Tuning a minibinder against a DUF4625 protein

A glutamate perched in a loop, just beyond a run of three valines, is the most distinctive residue of this site on a DUF4625 domain-containing protein from Flavobacteriaceae. All structures and outcomes here are computed, not measured, with each effect drawn from a comparison of predicted interfaces.

Target sequence: MKKFVYLLSLVLVTFTSCSLDEASRPPQIVFVPIESVVVPEEFVFGETHEISMTYTKPSSCYVFNRIFFEPEGQERTVAVINSVYDNADCTAEPEETIVSFDFTVLSEEPYIFKFYQGLDDTGADSYHIIEIPVVTED

Starting minibinder: GEYESVVKAYEDVDTDDLEKMLEKAKEIFKEILKKYDSKLIDAVRIKLETKKGKKFIFIFPVK

The predicted pose of the binder on its target:
Amino acid sequence: MKKFVYLLSLVLVTFTSCSLDEASRPPQIVFVPIESVVVPEEFVFGETHEISMTYTKPSSCYVFNRIFFEPEGQERTVAVINSVYDNADCTAEPEETIVSFDFTVLSEEPYIFKFYQGLDDTGADSYHIIEIPVVTED
Amino acid sequence: GEYESVVKAYEDVDTDDLEKMLEKAKEIFKEILKKYDSKLIDAVRIKLETKKGKKFIFIFPVK
């Protein structure tokens, strides 16, 4: 009689592994509005200049991903992309953040930089637009 | 984009740290917004110069 009880106990040892959804939850990829920019007064032809943007991470779930950069003629469209993770441990404390990129000047014509500022009241994309002249210095 | 109503400011700073310069620029920006009607300003352009002569242009859009 007791030998059959042990056999039943052995069958109960085979667990179906519960899927813990511990696999990474994919983050959302979002554009975060740029609040201010740091630019040179003028570009020097052939030189590389650092351009900086400030934005606010609304919570600690926001992690810098990359800078969106799209050239078209003399226009350069710039936006900040963050990954937003679904994590219950995130704090709702806003964090002011600076990110930068290098820009090499290969045209003598003025550049038009468009920095993404979020959606306007109509739901359309809004941009902070800056014209930066180019000089040739010896 | 052209700015028609741009308030310009200039100040020397004792730091080369971009984050400290940003804090200074934000202080200047806030003081300008107290002095002027923000509905009449398109942007504030703040030039900070370090002791080494390096110049940084901070631009804060208002609209």
């Amino acid at each position: 009689m007791k030998k059959f009880v042990y056999l039943l106990s052995l069958v109960l040892v085979t667990f179906t592994s519960c899927s813990l959804d511990e696999a990474s939850r994919p983050p959302q990829i979002v554009f975060v509005p740029i609040e201010s920019v740091v630019v040179p007064e003028e570009f020097v032809f052939g030189e590389t200049h650092e351009i900086s943007m400030t934005y606010t991470k609304p919570s600690s779930c926001y992690v810098f991903n990359r800078i969106f950069f799209e050239p078209e003629g003399q226009e350069r469209t710039v936006a900040v992309i963050n990954s937003v993770y679904d994590n219950a441990d995130c704090t709702a404390e806003p964090e002011e953040t600076i990110v930068s990129f290098d820009f090499t000047v290969l045209s003598e014509e003025p550049y038009i930089f468009k920095f993404y500022q979020g959606l306007d009241d109509t739901g359309a994309d809004s941009y902070h637009i800056i014209e930066i002249p180019v000089v040739t210095e010896d | 984009g052209e700015y028609e109503s741009v308030v310009k400011a200039y100040e020397d700073v004792d730091t080369d740290d971009l984050e400290k310069m940003l804090e200074k620029a934000k202080e200047i920006f806030k003081e300008i917004l107290k002095k002027y009607d923000s509905k009449l300003i398109d942007a504030v352009r703040i030039k900070l110069e370090t002791k080494k002569g390096k110049k940084f242009i901070f631009i804060f859009p208002v609209k």

The 63-residue starting design has no reliable placement on the target. Each variant is made from the running best and compared with it. Residues belong to the binder unless assigned to the target.

Variant 1. I57L, in the binder's third strand, greatly increases predicted affinity. A defined complex appears, with Leu57 hydrogen-bonded backbone to backbone with target Val39 and resting against target Val39 and Glu41. Leucine branches farther from the backbone than isoleucine, which may let the strands pair more comfortably. This becomes the running best.

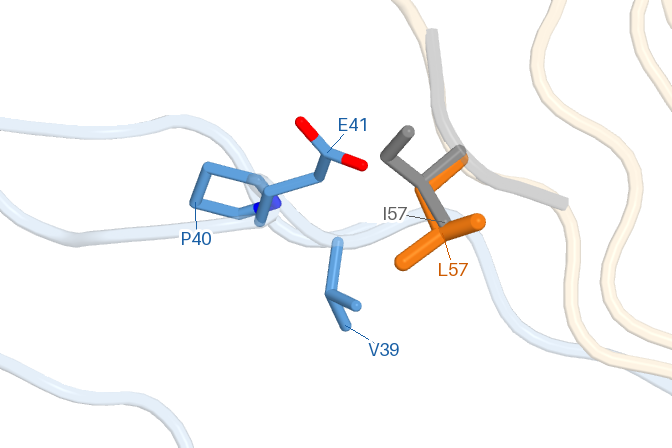
I57L beside target Val39, Pro40 and Glu41, with the old side chain gray, the new one orange and target residues blue. The close-ups each come from a single predicted structure, whose polar contacts are dashed; the discussion ignores those that don't recur across predictions.

Variant 2. K8R/K47Y/K55R, one substitution in each strand, ranks far worse, and its placement is uncertain. Lys8 and Lys55 have no lasting target contact, but Lys47 forms a salt bridge with target Glu41 that neutral tyrosine cannot reproduce. That loss is a plausible cause, though it is not isolated here.

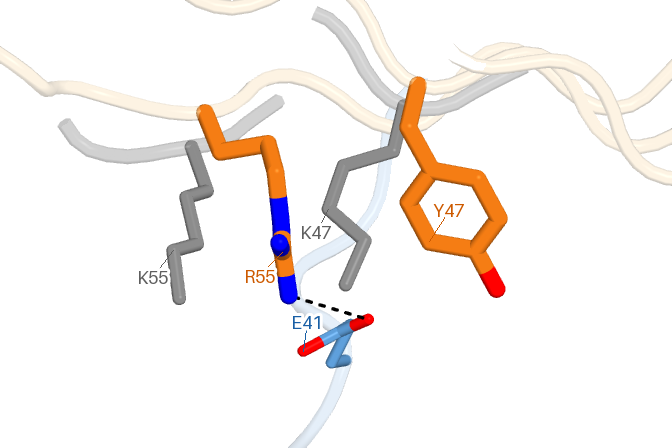
K47Y and K55R with target Glu41.

Variant 3. K55R alone is expected to hurt badly. The complex loses definition, although the charge is preserved and Lys55, in the third strand, has no steady partner on the target. The contacts do not explain this.

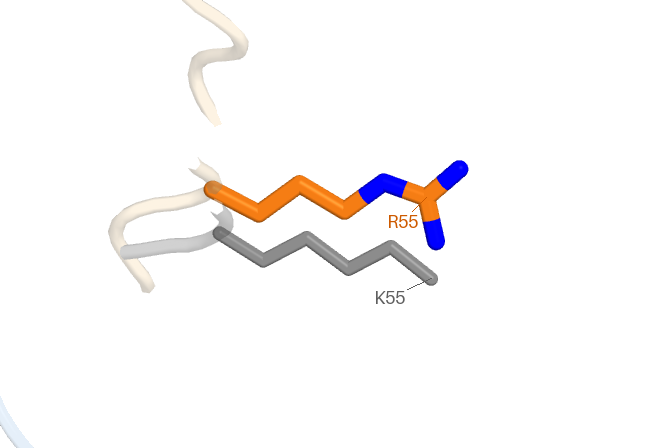
K55R, with no target residue near enough to draw.

Variant 4. With L18T/F56V/L57M, predicted affinity is much lower, and no dependable arrangement emerges. In the running best, Leu18 in the helix lies against target Ile98, Phe56 in the third strand covers target Val38, and Leu57 meets target Val39. Threonine and valine offer less nonpolar surface, and methionine is more flexible, so any of them could contribute.

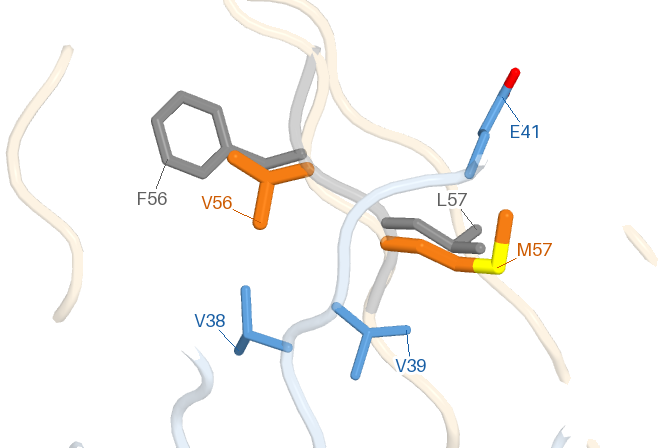
L57M and F56V with target Val38, Val39 and Glu41.

Variant 5. E19K/F56L is predicted to destabilize the complex severely, leaving the binder without a clear position. It reverses the charge of helix residue Glu19, which only grazes target Ile98, and removes the aromatic ring over target Val38. The two effects cannot be separated.

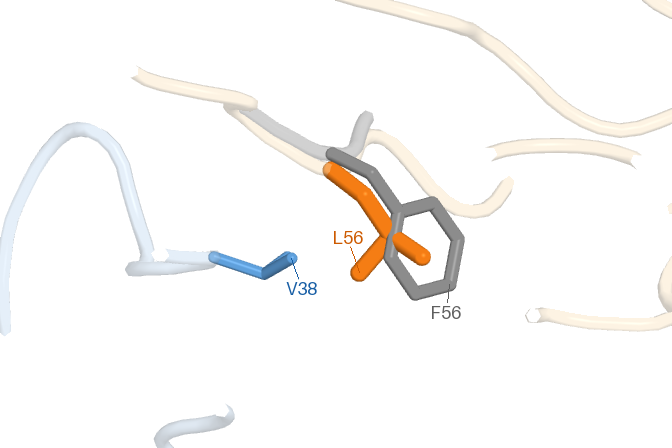
F56L with target Val38.

Variant 6. K26S decreases predicted affinity sharply. Lys26 reaches from the helix to form a salt bridge with target Glu96, whereas the serine variant finds no settled placement. Serine is short and uncharged, so the lost ion pair is the likely reason.

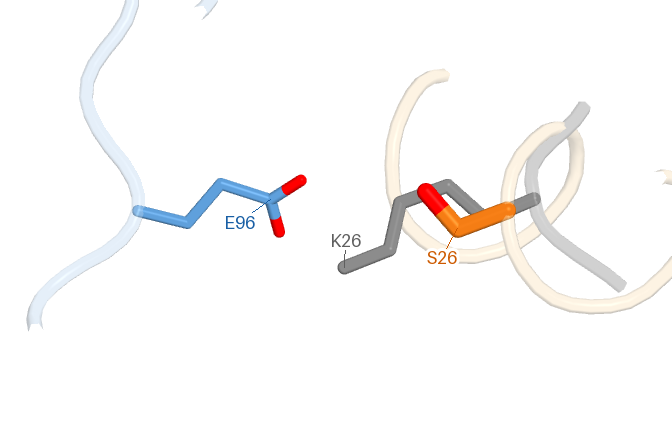
K26S with target Glu96.

Variant 7. L18Y ranks much worse. Leu18 fits against target Ile98, but with tyrosine the complex is no longer reliably modelled. A bulky ring with a polar tip may crowd this nonpolar spot.

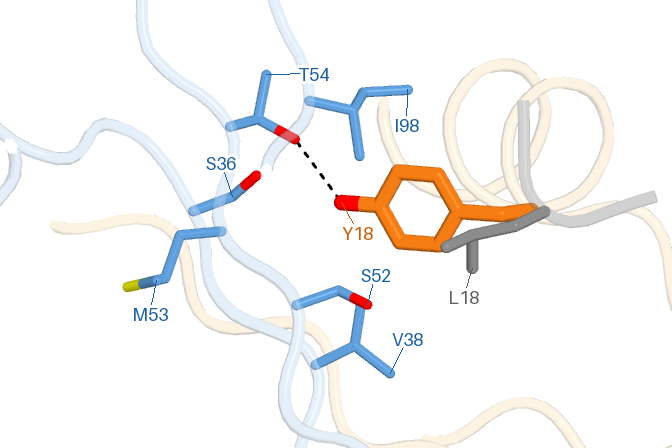
L18Y among target residues including Val38, Thr54 and Ile98.

Variant 8. For I32G/K47F/F58L, predicted affinity is far lower, and the docking is unclear. Phenylalanine cannot keep the salt bridge from Lys47 to target Glu41, and leucine shrinks a third-strand side chain that meets target Val38. Ile32 has no regular target contact, but glycine could weaken its helix. The blame cannot be apportioned.

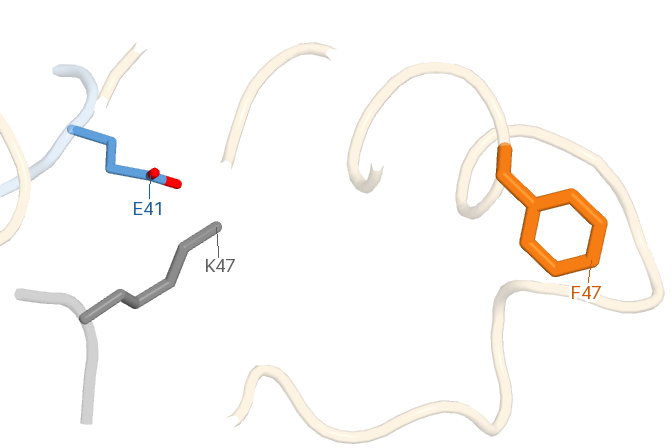
K47F with target Glu41, the variant overlaid on the earlier design's pose.

Variant 9. R45H/F56L is expected to help. His45, in the second strand, brushes target His128, whereas Arg45 has no steady contact. Leu56 takes over from phenylalanine against target Val38, while Leu57 loses its contact with target Glu41. These small shifts do not clearly explain the gain, and F56L also occurs in variant 5, so its companion seems to matter. Both substitutions enter the running best.

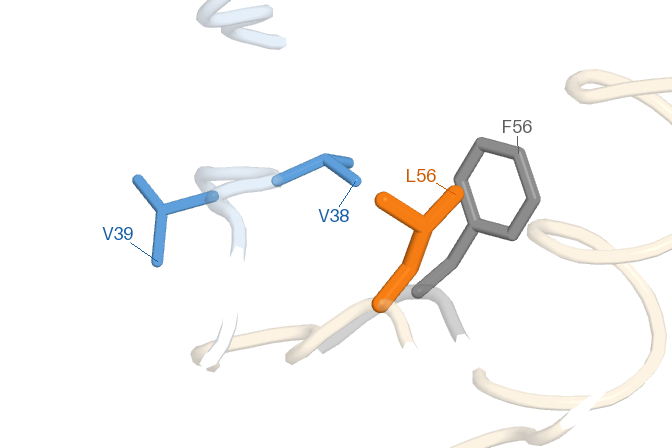
F56L with target Val38 and Val39.

Variant 10. Y3R/S5L/K55R increases predicted affinity. Position 3, in a loop, and position 5, in the first strand, make no lasting target contact before or after. Lys55 by now skims target Pro40 and Glu41, and Arg55 forms a salt bridge with that glutamate. The bridge may supply the gain, but given variant 3, any benefit of arginine depends on the surrounding sequence. All three substitutions are carried forward.

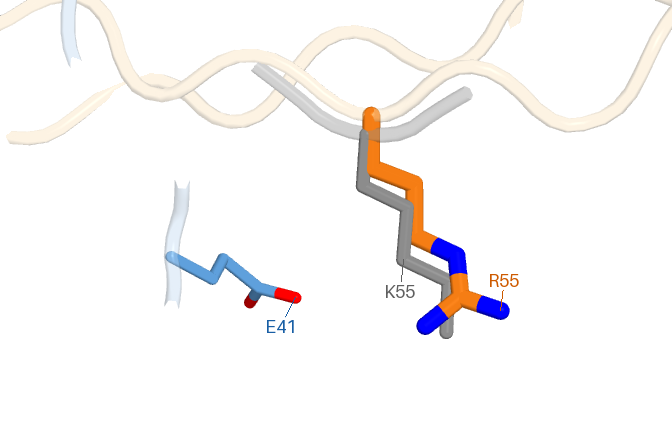
K55R with target Glu41.

Variant 11. L18E/P61K is predicted to destabilize the complex greatly, and no trustworthy placement remains. Leu18 nestles against target Val38 and Ile98, while Pro61, in the third strand, sits against target Gln117 and His128. Both become charged, and burying either charge is probably costly.

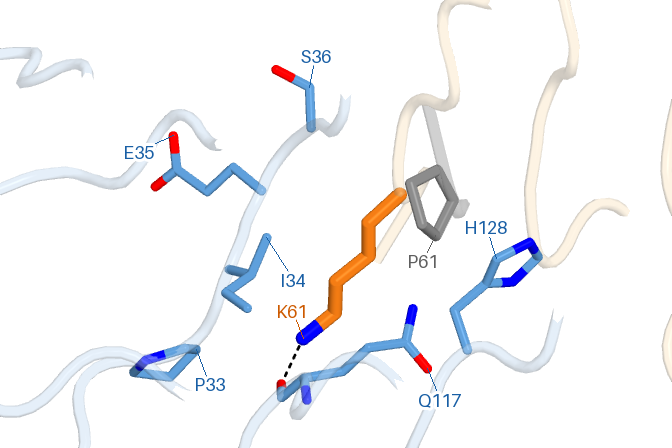
P61K near target Glu35, Ser36, Gln117 and His128.

Variant 12. P61N ranks far worse. Asn61 stays against target Gln117 and hydrogen-bonds to it, to target His128 and to the backbone of target Ile34 and Glu35. Arg55 and Ile59 also gain contacts, so the contacts alone do not explain the drop. Proline's rigidity and its fit against target His128 may be worth more than hydrogen bonds that must compete with water.

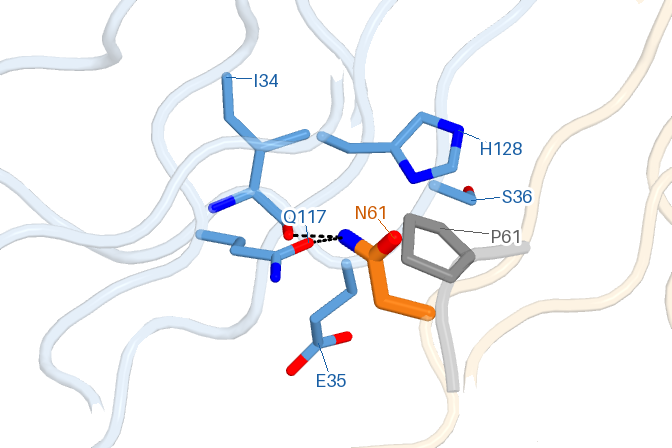
P61N with target Ile34, Glu35, Gln117 and His128.

Variant 13. With L18I/E19K/A43V, predicted affinity decreases steeply. Ile18 retains the contacts with target Val38 and Ile98, and Lys19, like Glu19, only grazes the latter. Val43, in the second strand, meets target His128 more fully than alanine, and Ile59 joins it there. No lost contact accounts for the result. E19K is shared with variant 5 but is not tested alone.

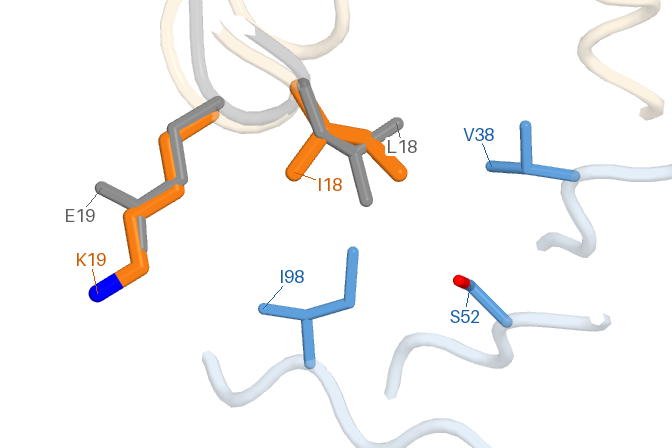
L18I and E19K with target Val38, Ser52 and Ile98.

Variant 14. K30E/R55K/P61R is expected to hurt considerably. Helix position 30 stays out of steady contact. Lys55 touches target Glu41 and bonds to its backbone, but lacks arginine's salt bridge. Arg61 keeps proline's partners, target Gln117 and His128, and Ile59 also reaches that histidine. Losing the bridge, the proline or both may be responsible.

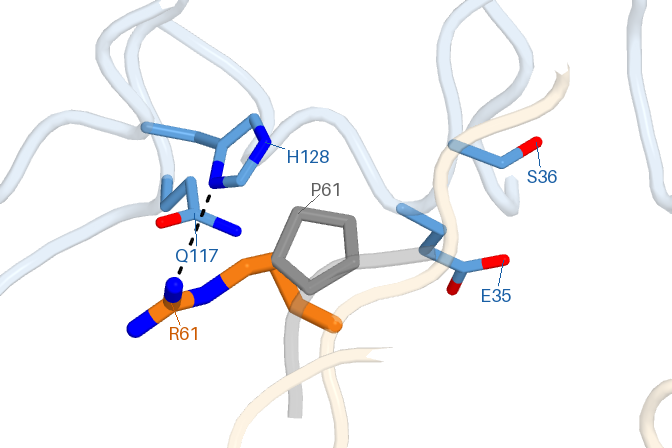
P61R with target Glu35, Ser36, Gln117 and His128.

Variant 15. K26R/L57T/K63R ranks much worse, with no well-defined complex. The arginines preserve charge but could disturb the bridge from Lys26 to target Glu96 and the hydrogen bond from terminal Lys63 to the backbone of target Gln117. Threonine branches next to the backbone, like the original Ile57, and may similarly fit poorly beside target Val39.

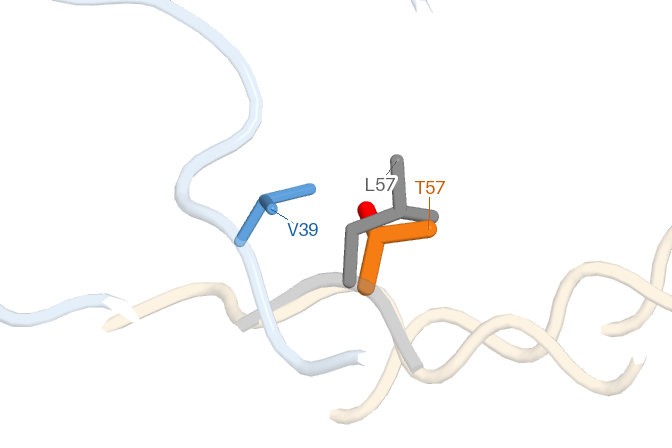
L57T with target Val39.

Variant 16. For L56V/L57I/P61R, predicted affinity is far lower, and the binder's position becomes uncertain. These third-strand substitutions replace the side chains meeting target Val38, Val39, Gln117 and His128. L57I undoes variant 1, making it a strong suspect, though the others may contribute.

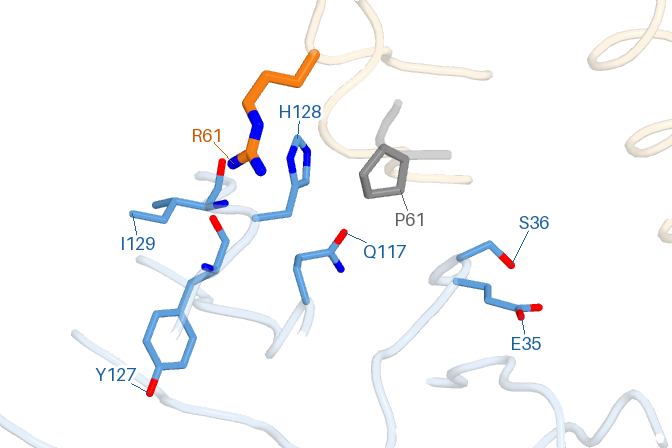
P61R near target Glu35, Gln117 and His128, the variant overlaid on the earlier design's pose.

Variant 17. K63L is predicted to destabilize the complex strongly. Lys63, in the terminal loop, hydrogen-bonds to the backbone of target Gln117, while Leu63 merely brushes that residue. The lost polar contact probably matters, and leucine finds little to replace it.

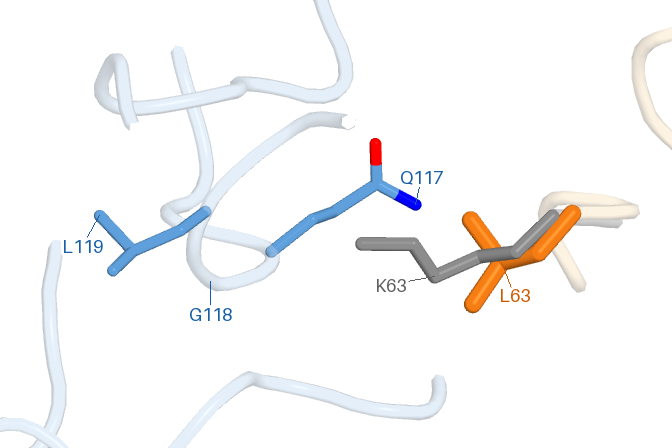
K63L with target Gln117, Gly118 and Leu119.

The best design overall is variant 10, which carries Y3R/S5L/R45H/K55R/F56L/I57L. It ranks far better than the start and has a confidently predicted interface.

Final sequence: GERELVVKAYEDVDTDDLEKMLEKAKEIFKEILKKYDSKLIDAVHIKLETKKGKRLLFIFPVK

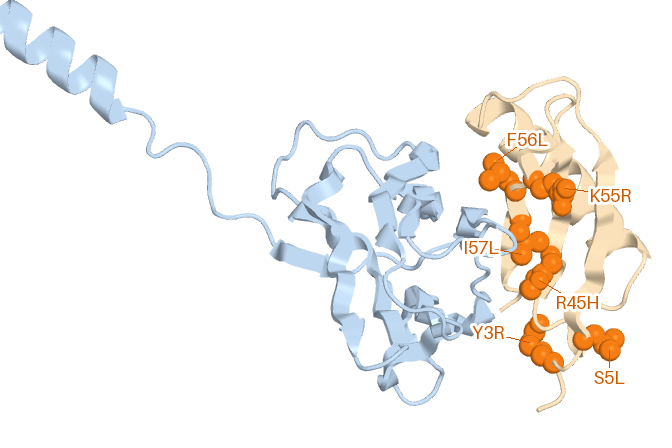
The final complex, with the target pale blue, the binder pale orange and side chains that differ from the start as orange spheres.

The predictions favor a binder whose third strand pairs with the target's valine-rich strand, through backbone hydrogen bonds from Leu57 to target Val39 and from Ile59 to target Val37. Leucine at 57 is the clearest single gain. Nonpolar side chains surround this pairing: Leu56 and Phe58 cover target Val38, Ile59 reaches target Ile130, and Phe60 meets target Ser36. From the helix, Leu18 lies on target Val38 and Ile98, and Leu22 on target Thr54.

Around that core, the predictions favor positive charges facing the target's glutamates: Lys26 for target Glu96, and Lys47 and, in the final sequence context, Arg55 for target Glu41. They also favor Pro61 against target Gln117 and His128, with Lys63 bonding to the nearby target backbone. They argue against isoleucine at 57, tyrosine at 18, serine at 26, leucine at 63, and trading the proline at 61 for asparagine's extra hydrogen bonds.